# Mutating a minibinder against a cyclophilin-like domain

The starting design is a 68-residue minibinder against a cyclophilin TM1367-like domain-containing protein from the TACK group of archaea. Every structure and outcome here comes from computation, with no affinity measured.

Target: MGVDVAVPTSYRVRFELEGLGEAMGELVRIYAPRTVEALVRAMPIRGRAYPAEGYVYMQVPVSMGVEKPRREVEAGSIAYWPQARALCVYFKPFKPRQEVSLLGRVTENLEVFEGVKVGTPMLVKRVS

Starting binder: SELERQLRQLPEDTQRTIRRVMEKYRGDIREGRDFARRLIHRELVRQLGSRYSGAHLFHLTELFLDEQ

In silico complex, binder last:
Amino acid sequence: MGVDVAVPTSYRVRFELEGLGEAMGELVRIYAPRTVEALVRAMPIRGRAYPAEGYVYMQVPVSMGVEKPRREVEAGSIAYWPQARALCVYFKPFKPRQEVSLLGRVTENLEVFEGVKVGTPMLVKRVS
Amino acid sequence: SELERQLRQLPEDTQRTIRRVMEKYRGDIREGRDFARRLIHRELVRQLGSRYSGAHLFHLTELFLDEQ
Repeated sequence: MGVDVAVPTSYRVRFELEGLGEAMGELVRIYAPRTVEALVRAMPIRGRAYPAEGYVYMQVPVSMGVEKPRREVEAGSIAYWPQARALCVYFKPFKPRQEVSLLGRVTENLEVFEGVKVGTPMLVKRVS
Repeated sequence: SELERQLRQLPEDTQRTIRRVMEKYRGDIREGRDFARRLIHRELVRQLGSRYSGAHLFHLTELFLDEQ
């Protein structure tokens, strides 16, 4: 019986927001398999976060088309926004103008994203 | 407006550049909102992409279109 290399069903990630604190999230592979794997492979991702009404976004080094598209997301959703090439965290319900790929959810400290200012440094990394 | 609030957080010369691009392509919105979106964003990235996030420039483009 050899050691099997298994692809996890989900990845636990941490968002570190300079000057604000941290949040935890879970990326669920089956929601958007290619996008989740590409993002995890690119982690740690360091960039600048930007506020919008009800969400925060950060450009990521991943260029993907939409997977299992959504035009509505719940508070706590983590999604990929193909046209902006951005990772999004929604802290309120939202109906995106363009389809997004749902990736997972924030599991701890969602409220920290409400303090994001233009260009807030953010690190996203896999913790397990 | 949300667009103006976002723009005011940027250097004045950047604000002028963004407004100039937006005004240049305002007329194209009538012929196709998606087309105008692509033109505006592409031009903003061309002029500002070395210094500013493409995602942020895209968001500003979206805010502009929302106000039209």

The binder's helix 4 lies across the target's Tyr50, Tyr57, Gln59, Trp81, Gln83 and Ala84, reaching a loop that bears Arg97 and Gln98. Helix 1 meets the target's Pro51 and Val118. Each trial mutates the best binder so far, called the parent.

## Trial 1

Q: Binder Arg37, in helix 3, grazes target Gln98. What consequence does R37K have for predicted binding?

A: It becomes far weaker, and no reliable pose emerges. Lysine keeps the charge, and so marginal a contact does not explain the loss.

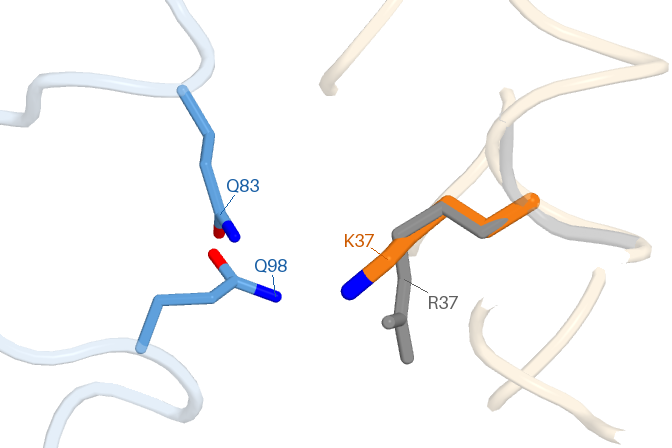
R37K overlaid on the parent's pose near target Gln83 and Gln98, with the old side chain gray, the new one orange and target residues blue. Here and below, any dashes link polar atoms that lie close in one sampled model; a bond that most other predictions lack is treated as absent in the text.

## Trial 2

Q: Binder Tyr52, in a loop, has no steady target contact. Would dropping Y52R from the panel mean missing a better binder?

A: No, it is predicted to bind about the same, so the parent stays. Arginine finds no lasting partner either.

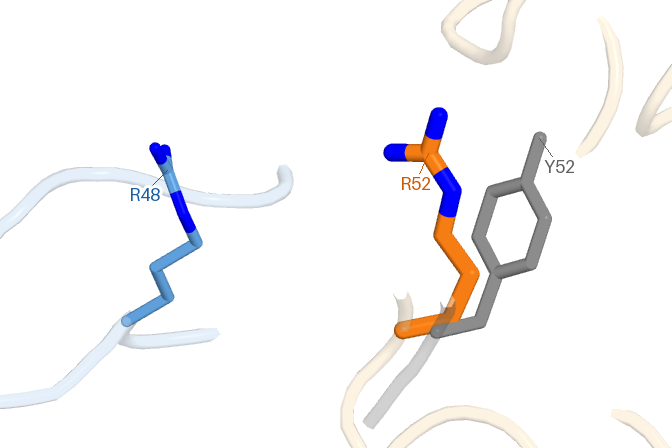
Y52R near target Arg48.

## Trial 3

Q: Binder Gly54, at the start of helix 4, hydrogen-bonds through its backbone to target Gln59. Does G54A gain or lose affinity?

A: It loses a great deal of predicted affinity, and its placement becomes uncertain. Alanine could make the same backbone bond, so the cause is unclear.

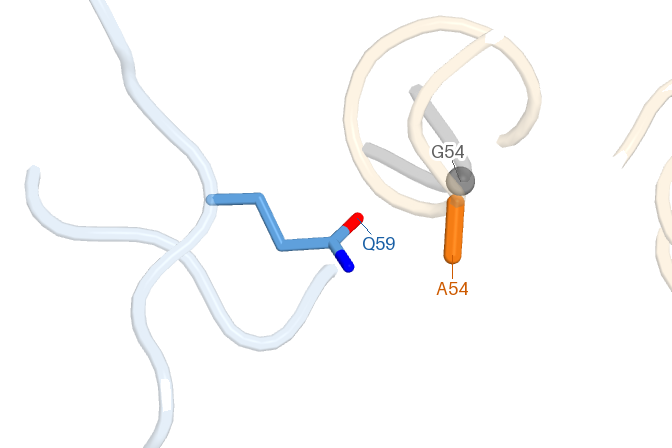
G54A overlaid on the parent's pose near target Gln59.

## Trial 4

Q: Binder His56, in helix 4, rests against target Tyr50. What happens to affinity with H56F?

A: Predicted affinity rises sharply, and this becomes the parent. Phe56 also lies against Tyr50, where a nonpolar ring probably packs better.

Elsewhere, binder Arg5 gains a salt bridge to target Glu53, though binder Glu2 also nears that like charge. Binder Leu10 reaches target Val118, while binder Phe58 leaves target Gln98.

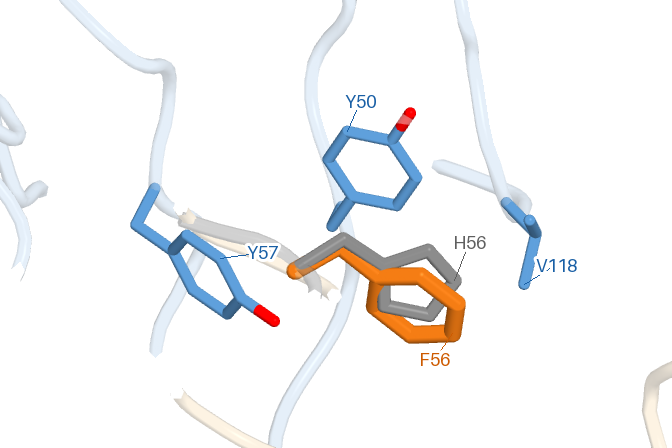
H56F among target Tyr50, Tyr57 and Val118.

## Trial 5

Q: In this parent, binder Arg37 has no lasting target contact. Does R37Q leave the target bound more firmly?

A: Yes, more firmly in the model, and the mutation is carried forward. Gln37 makes no steady contact either, so the interface offers no direct explanation.

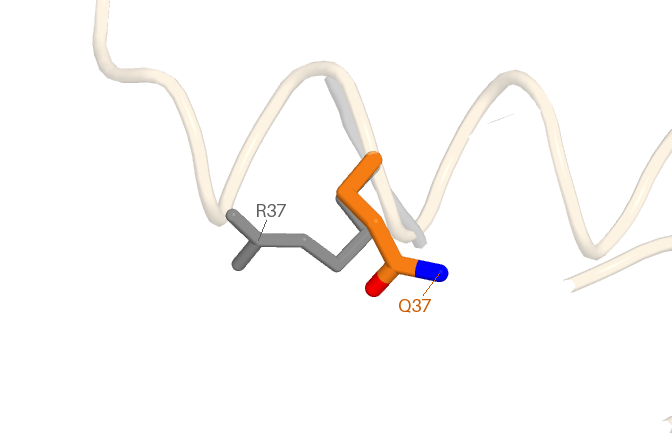
R37Q, with no target residue close enough to draw.

## Trial 6

Q: Binder Phe56 sits against target Tyr50. Should F56V bind worse than the parent?

A: Yes, it is expected to bind far worse, with no dependable pose. Valine is hydrophobic but probably too short to cover Tyr50, and its branching suits helices poorly.

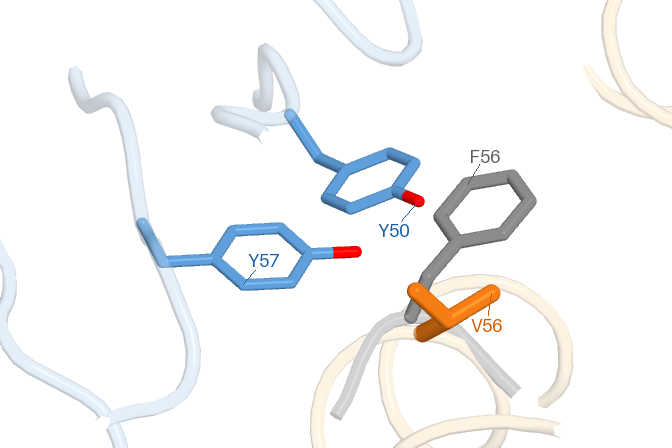
F56V near target Tyr50 and Tyr57.

## Trial 7

Q: Binder Gln47, in helix 3, has no steady target contact, and Gly54 bonds through its backbone to target Gln59. What do Q47R and G54Q together do to binding?

A: Predicted binding becomes stronger, and both enter the parent. Arg47 gains no steady contact and Gln54 keeps the backbone bond. The contacts do not explain the gain, and neither mutation can be credited alone.

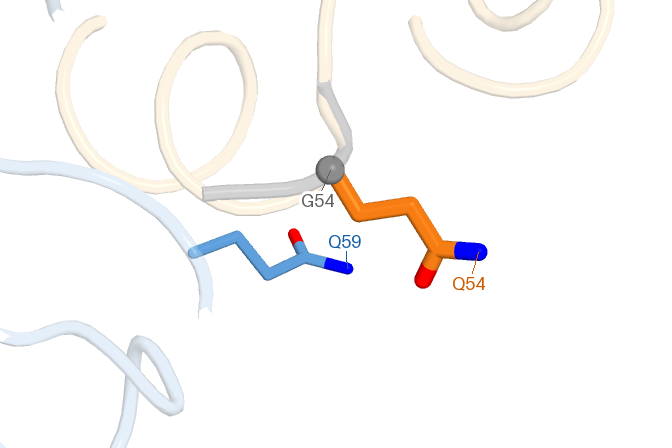
G54Q beside target Gln59.

## Trial 8

Q: Binder Glu62, in helix 4, hydrogen-bonds to target Gln98. Would dropping E62I mean missing a better binder?

A: No, modelled binding declines. Isoleucine packs against target Trp81 and Arg97, which apparently does not repay the lost hydrogen bond.

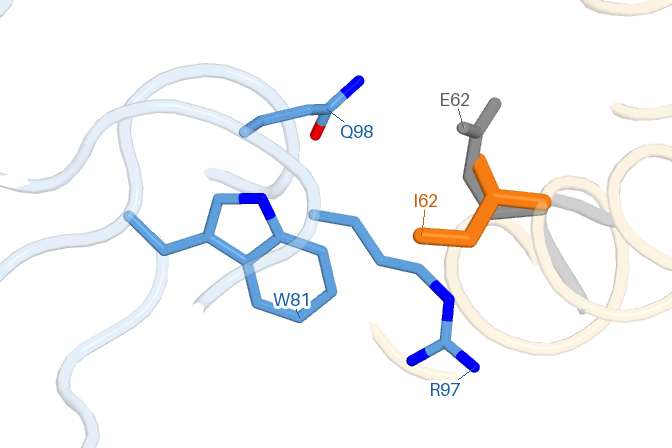
E62I among target Trp81, Arg97 and Gln98.

## Trial 9

Q: Binder Phe56 contacts target Tyr50. Does F56K gain or lose affinity?

A: It loses predicted affinity. Lysine still reaches Tyr50, while binder Glu2 stops packing against target Glu53. A long, flexible chain probably replaces part of the ring's surface, which would explain why it fares less badly than valine.

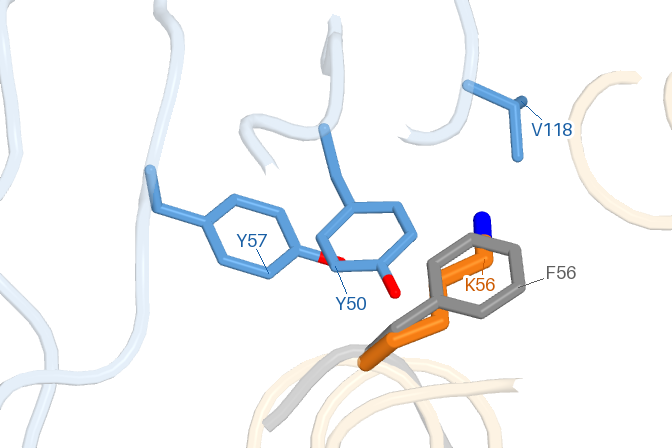
F56K among target Tyr50, Tyr57 and Val118.

## Trial 10

Q: Binder Ala55, in helix 4, nestles against target Tyr57, Gln59 and Ala84, with a backbone hydrogen bond to Gln59. What happens to affinity with A55P?

A: Computed affinity falls steeply, and the pose is unreliable. Proline has no backbone NH to donate, and its ring may crowd this snug site.

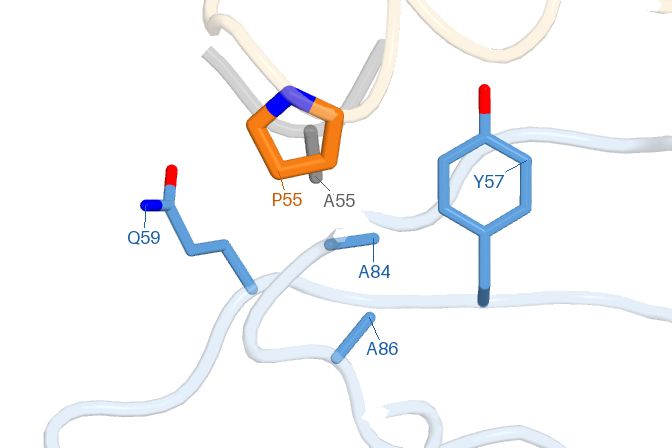
A55P among target Tyr57, Gln59, Ala84 and Ala86.

## Trial 11

Q: Binder Ser53, in the loop before helix 4, touches target Tyr50 and forms a backbone hydrogen bond with it. Does S53Q hold the target more firmly?

A: No, much less firmly in the prediction. Glutamine still touches Tyr50, and it packs against target Gln59 and bonds to its backbone. However, the Tyr50 bond disappears, as does binder Arg51's backbone bond to target Arg48. Binder Glu2 and Leu10 also lose packing on target Glu53 and Val118. The longer side chain may push the loop out of place.

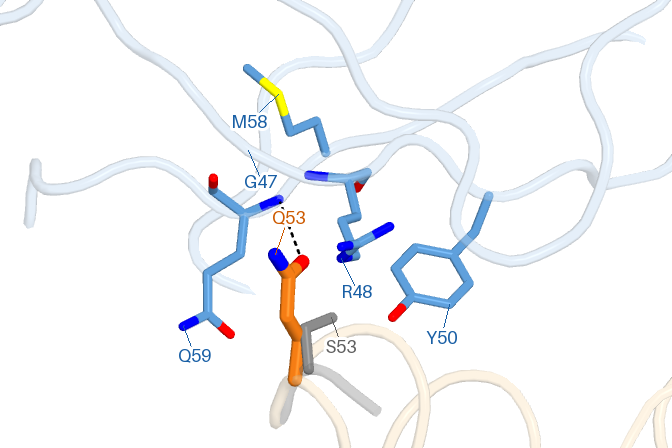
S53Q among target Arg48, Tyr50, Met58 and Gln59.

## Trial 12

Q: Binder Gln54 has a backbone bond to target Gln59, and Asp66, in helix 4, packs and forms a salt bridge with target Arg97. Should Q54Y with D66P bind worse than the parent?

A: Yes, far worse by prediction, and the pose shifts. Tyr54 keeps the bond and adds contacts with target Ala84 and Arg85, while Pro66 trades the salt bridge for a backbone bond to Arg97.

Binder Glu62 and Leu65 gain packing around Arg97, but helix 1 loses contacts with target Glu53 and Val118. Either mutation could be responsible.

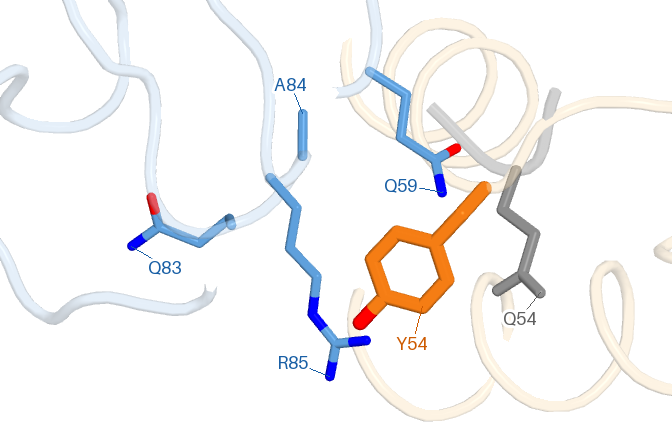
Q54Y among target Gln59, Gln83, Ala84 and Arg85.

## Trial 13

Q: Binder Gln54 contacts target Gln59 through its backbone. What consequence does Q54F alone have?

A: Predicted binding becomes far weaker. Phenylalanine keeps the bond and reaches target Ala84 and Arg85, and binder Arg33 and Phe56 gain contacts with target Arg97 and Val118. Yet helix 1 again loses contacts with Glu53 and Val118, suggesting that a ring here tilts the binder. Size cannot be the whole story, since alanine also fared badly in an earlier parent.

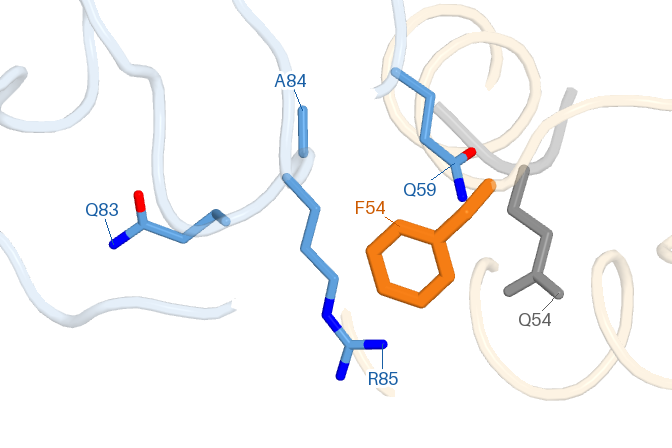
Q54F among target Gln59, Gln83, Ala84 and Arg85.

## Trial 14

Q: Binder Phe58, in helix 4, packs against target Trp81, Gln83 and Ala84. Would dropping F58L mean missing a better binder?

A: No, predicted binding declines sharply. Leucine keeps Gln83 and Ala84 but misses Trp81. Binder His59 also loses Trp81, and helix 1 sheds some packing. New contacts from binder Arg33, Gln37 and Phe56 do not compensate. The aromatic ring is probably needed to reach the tryptophan.

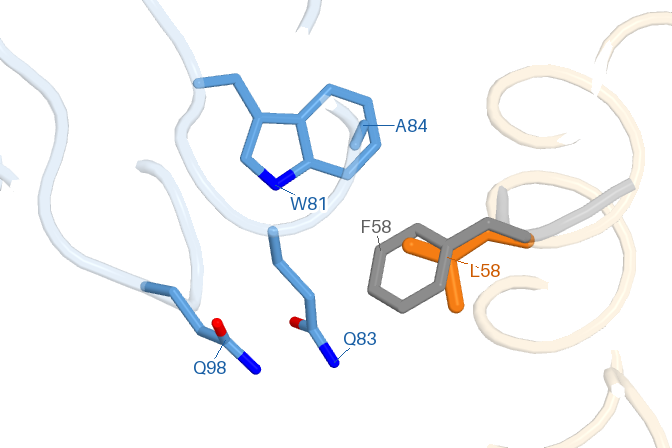
F58L among target Trp81, Gln83, Ala84 and Gln98.

## Trial 15

Q: Binder Arg51, in helix 3, has a backbone bond to target Arg48, and Glu62 bonds to target Gln98. Does R51D with E62A gain or lose affinity?

A: It loses much of its predicted affinity and has no convincing pose. Alanine cannot make Glu62's side-chain bond, and aspartate reverses the charge at 51, but their effects cannot be separated.

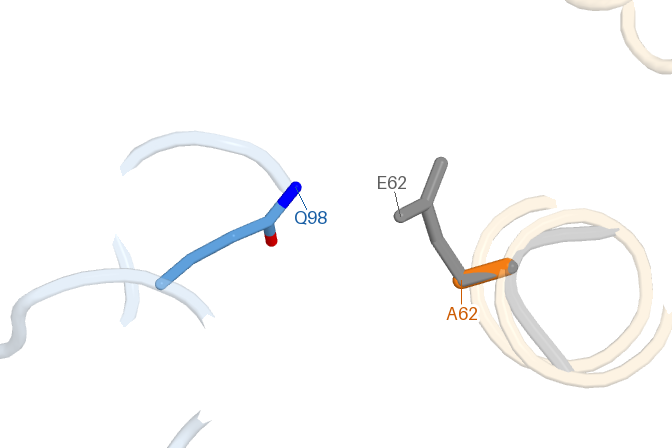
E62A overlaid on the parent's pose near target Gln98.

## Trial 16

Q: In binder helix 1, Gln6 hydrogen-bonds to the backbone of target Pro51, and Gln9 touches target Val118. What happens to affinity with Q6W and Q9Y together?

A: Modelled affinity falls heavily, and no pose can be trusted. Two bulky rings may not fit here, though neither is tested alone.

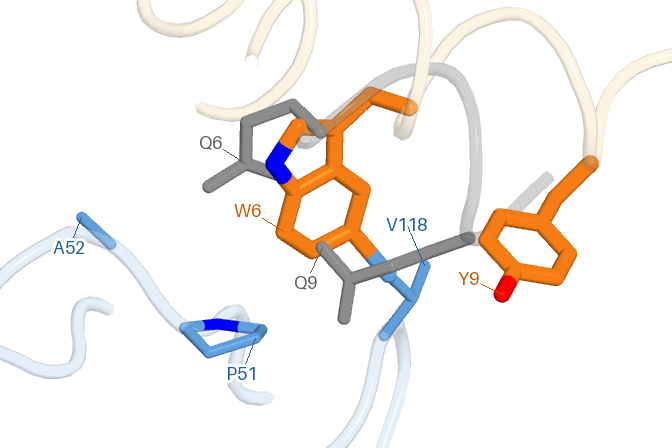
Q6W and Q9Y near target Pro51, Ala52 and Val118.

## The best design

The best design carries R37Q, Q47R, G54Q and H56F. It is predicted to bind far better than the start, with a confidently modelled interface.

Final binder: SELERQLRQLPEDTQRTIRRVMEKYRGDIREGRDFAQRLIHRELVRRLGSRYSQAFLFHLTELFLDEQ

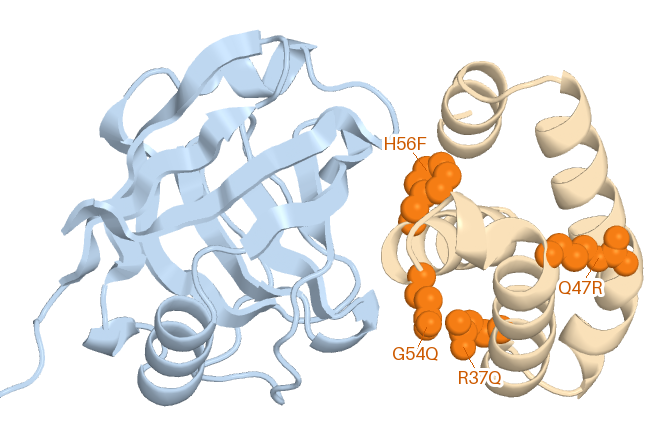
The final complex, with the target pale blue, the binder pale orange and mutated side chains as orange spheres.

## What this target wants

The predictions favor a binder anchored by helix 4, with Phe56 against target Tyr50 and Phe58 reaching target Trp81. Small Ser53 and Ala55 suit the close backbone bonds to target Tyr50 and Gln59, while binder His59 bonds to target Tyr57.

At the edges, the best design keeps polar partners: binder Glu62 for target Gln98, Asp66 for Arg97, Arg5 for Glu53 and Gln6 for the Pro51 backbone. The predictions also favor Gln37, and Arg47 together with Gln54, for reasons the contacts leave open.

They disfavor valine or lysine at binder position 56, leucine at 58, proline at 55, glutamine at 53, alanine or an aromatic ring at 54, isoleucine at 62, lysine at 37, and paired bulky rings at 6 and 9. New contacts tend not to pay when they cost existing hydrogen bonds or loosen helix 1.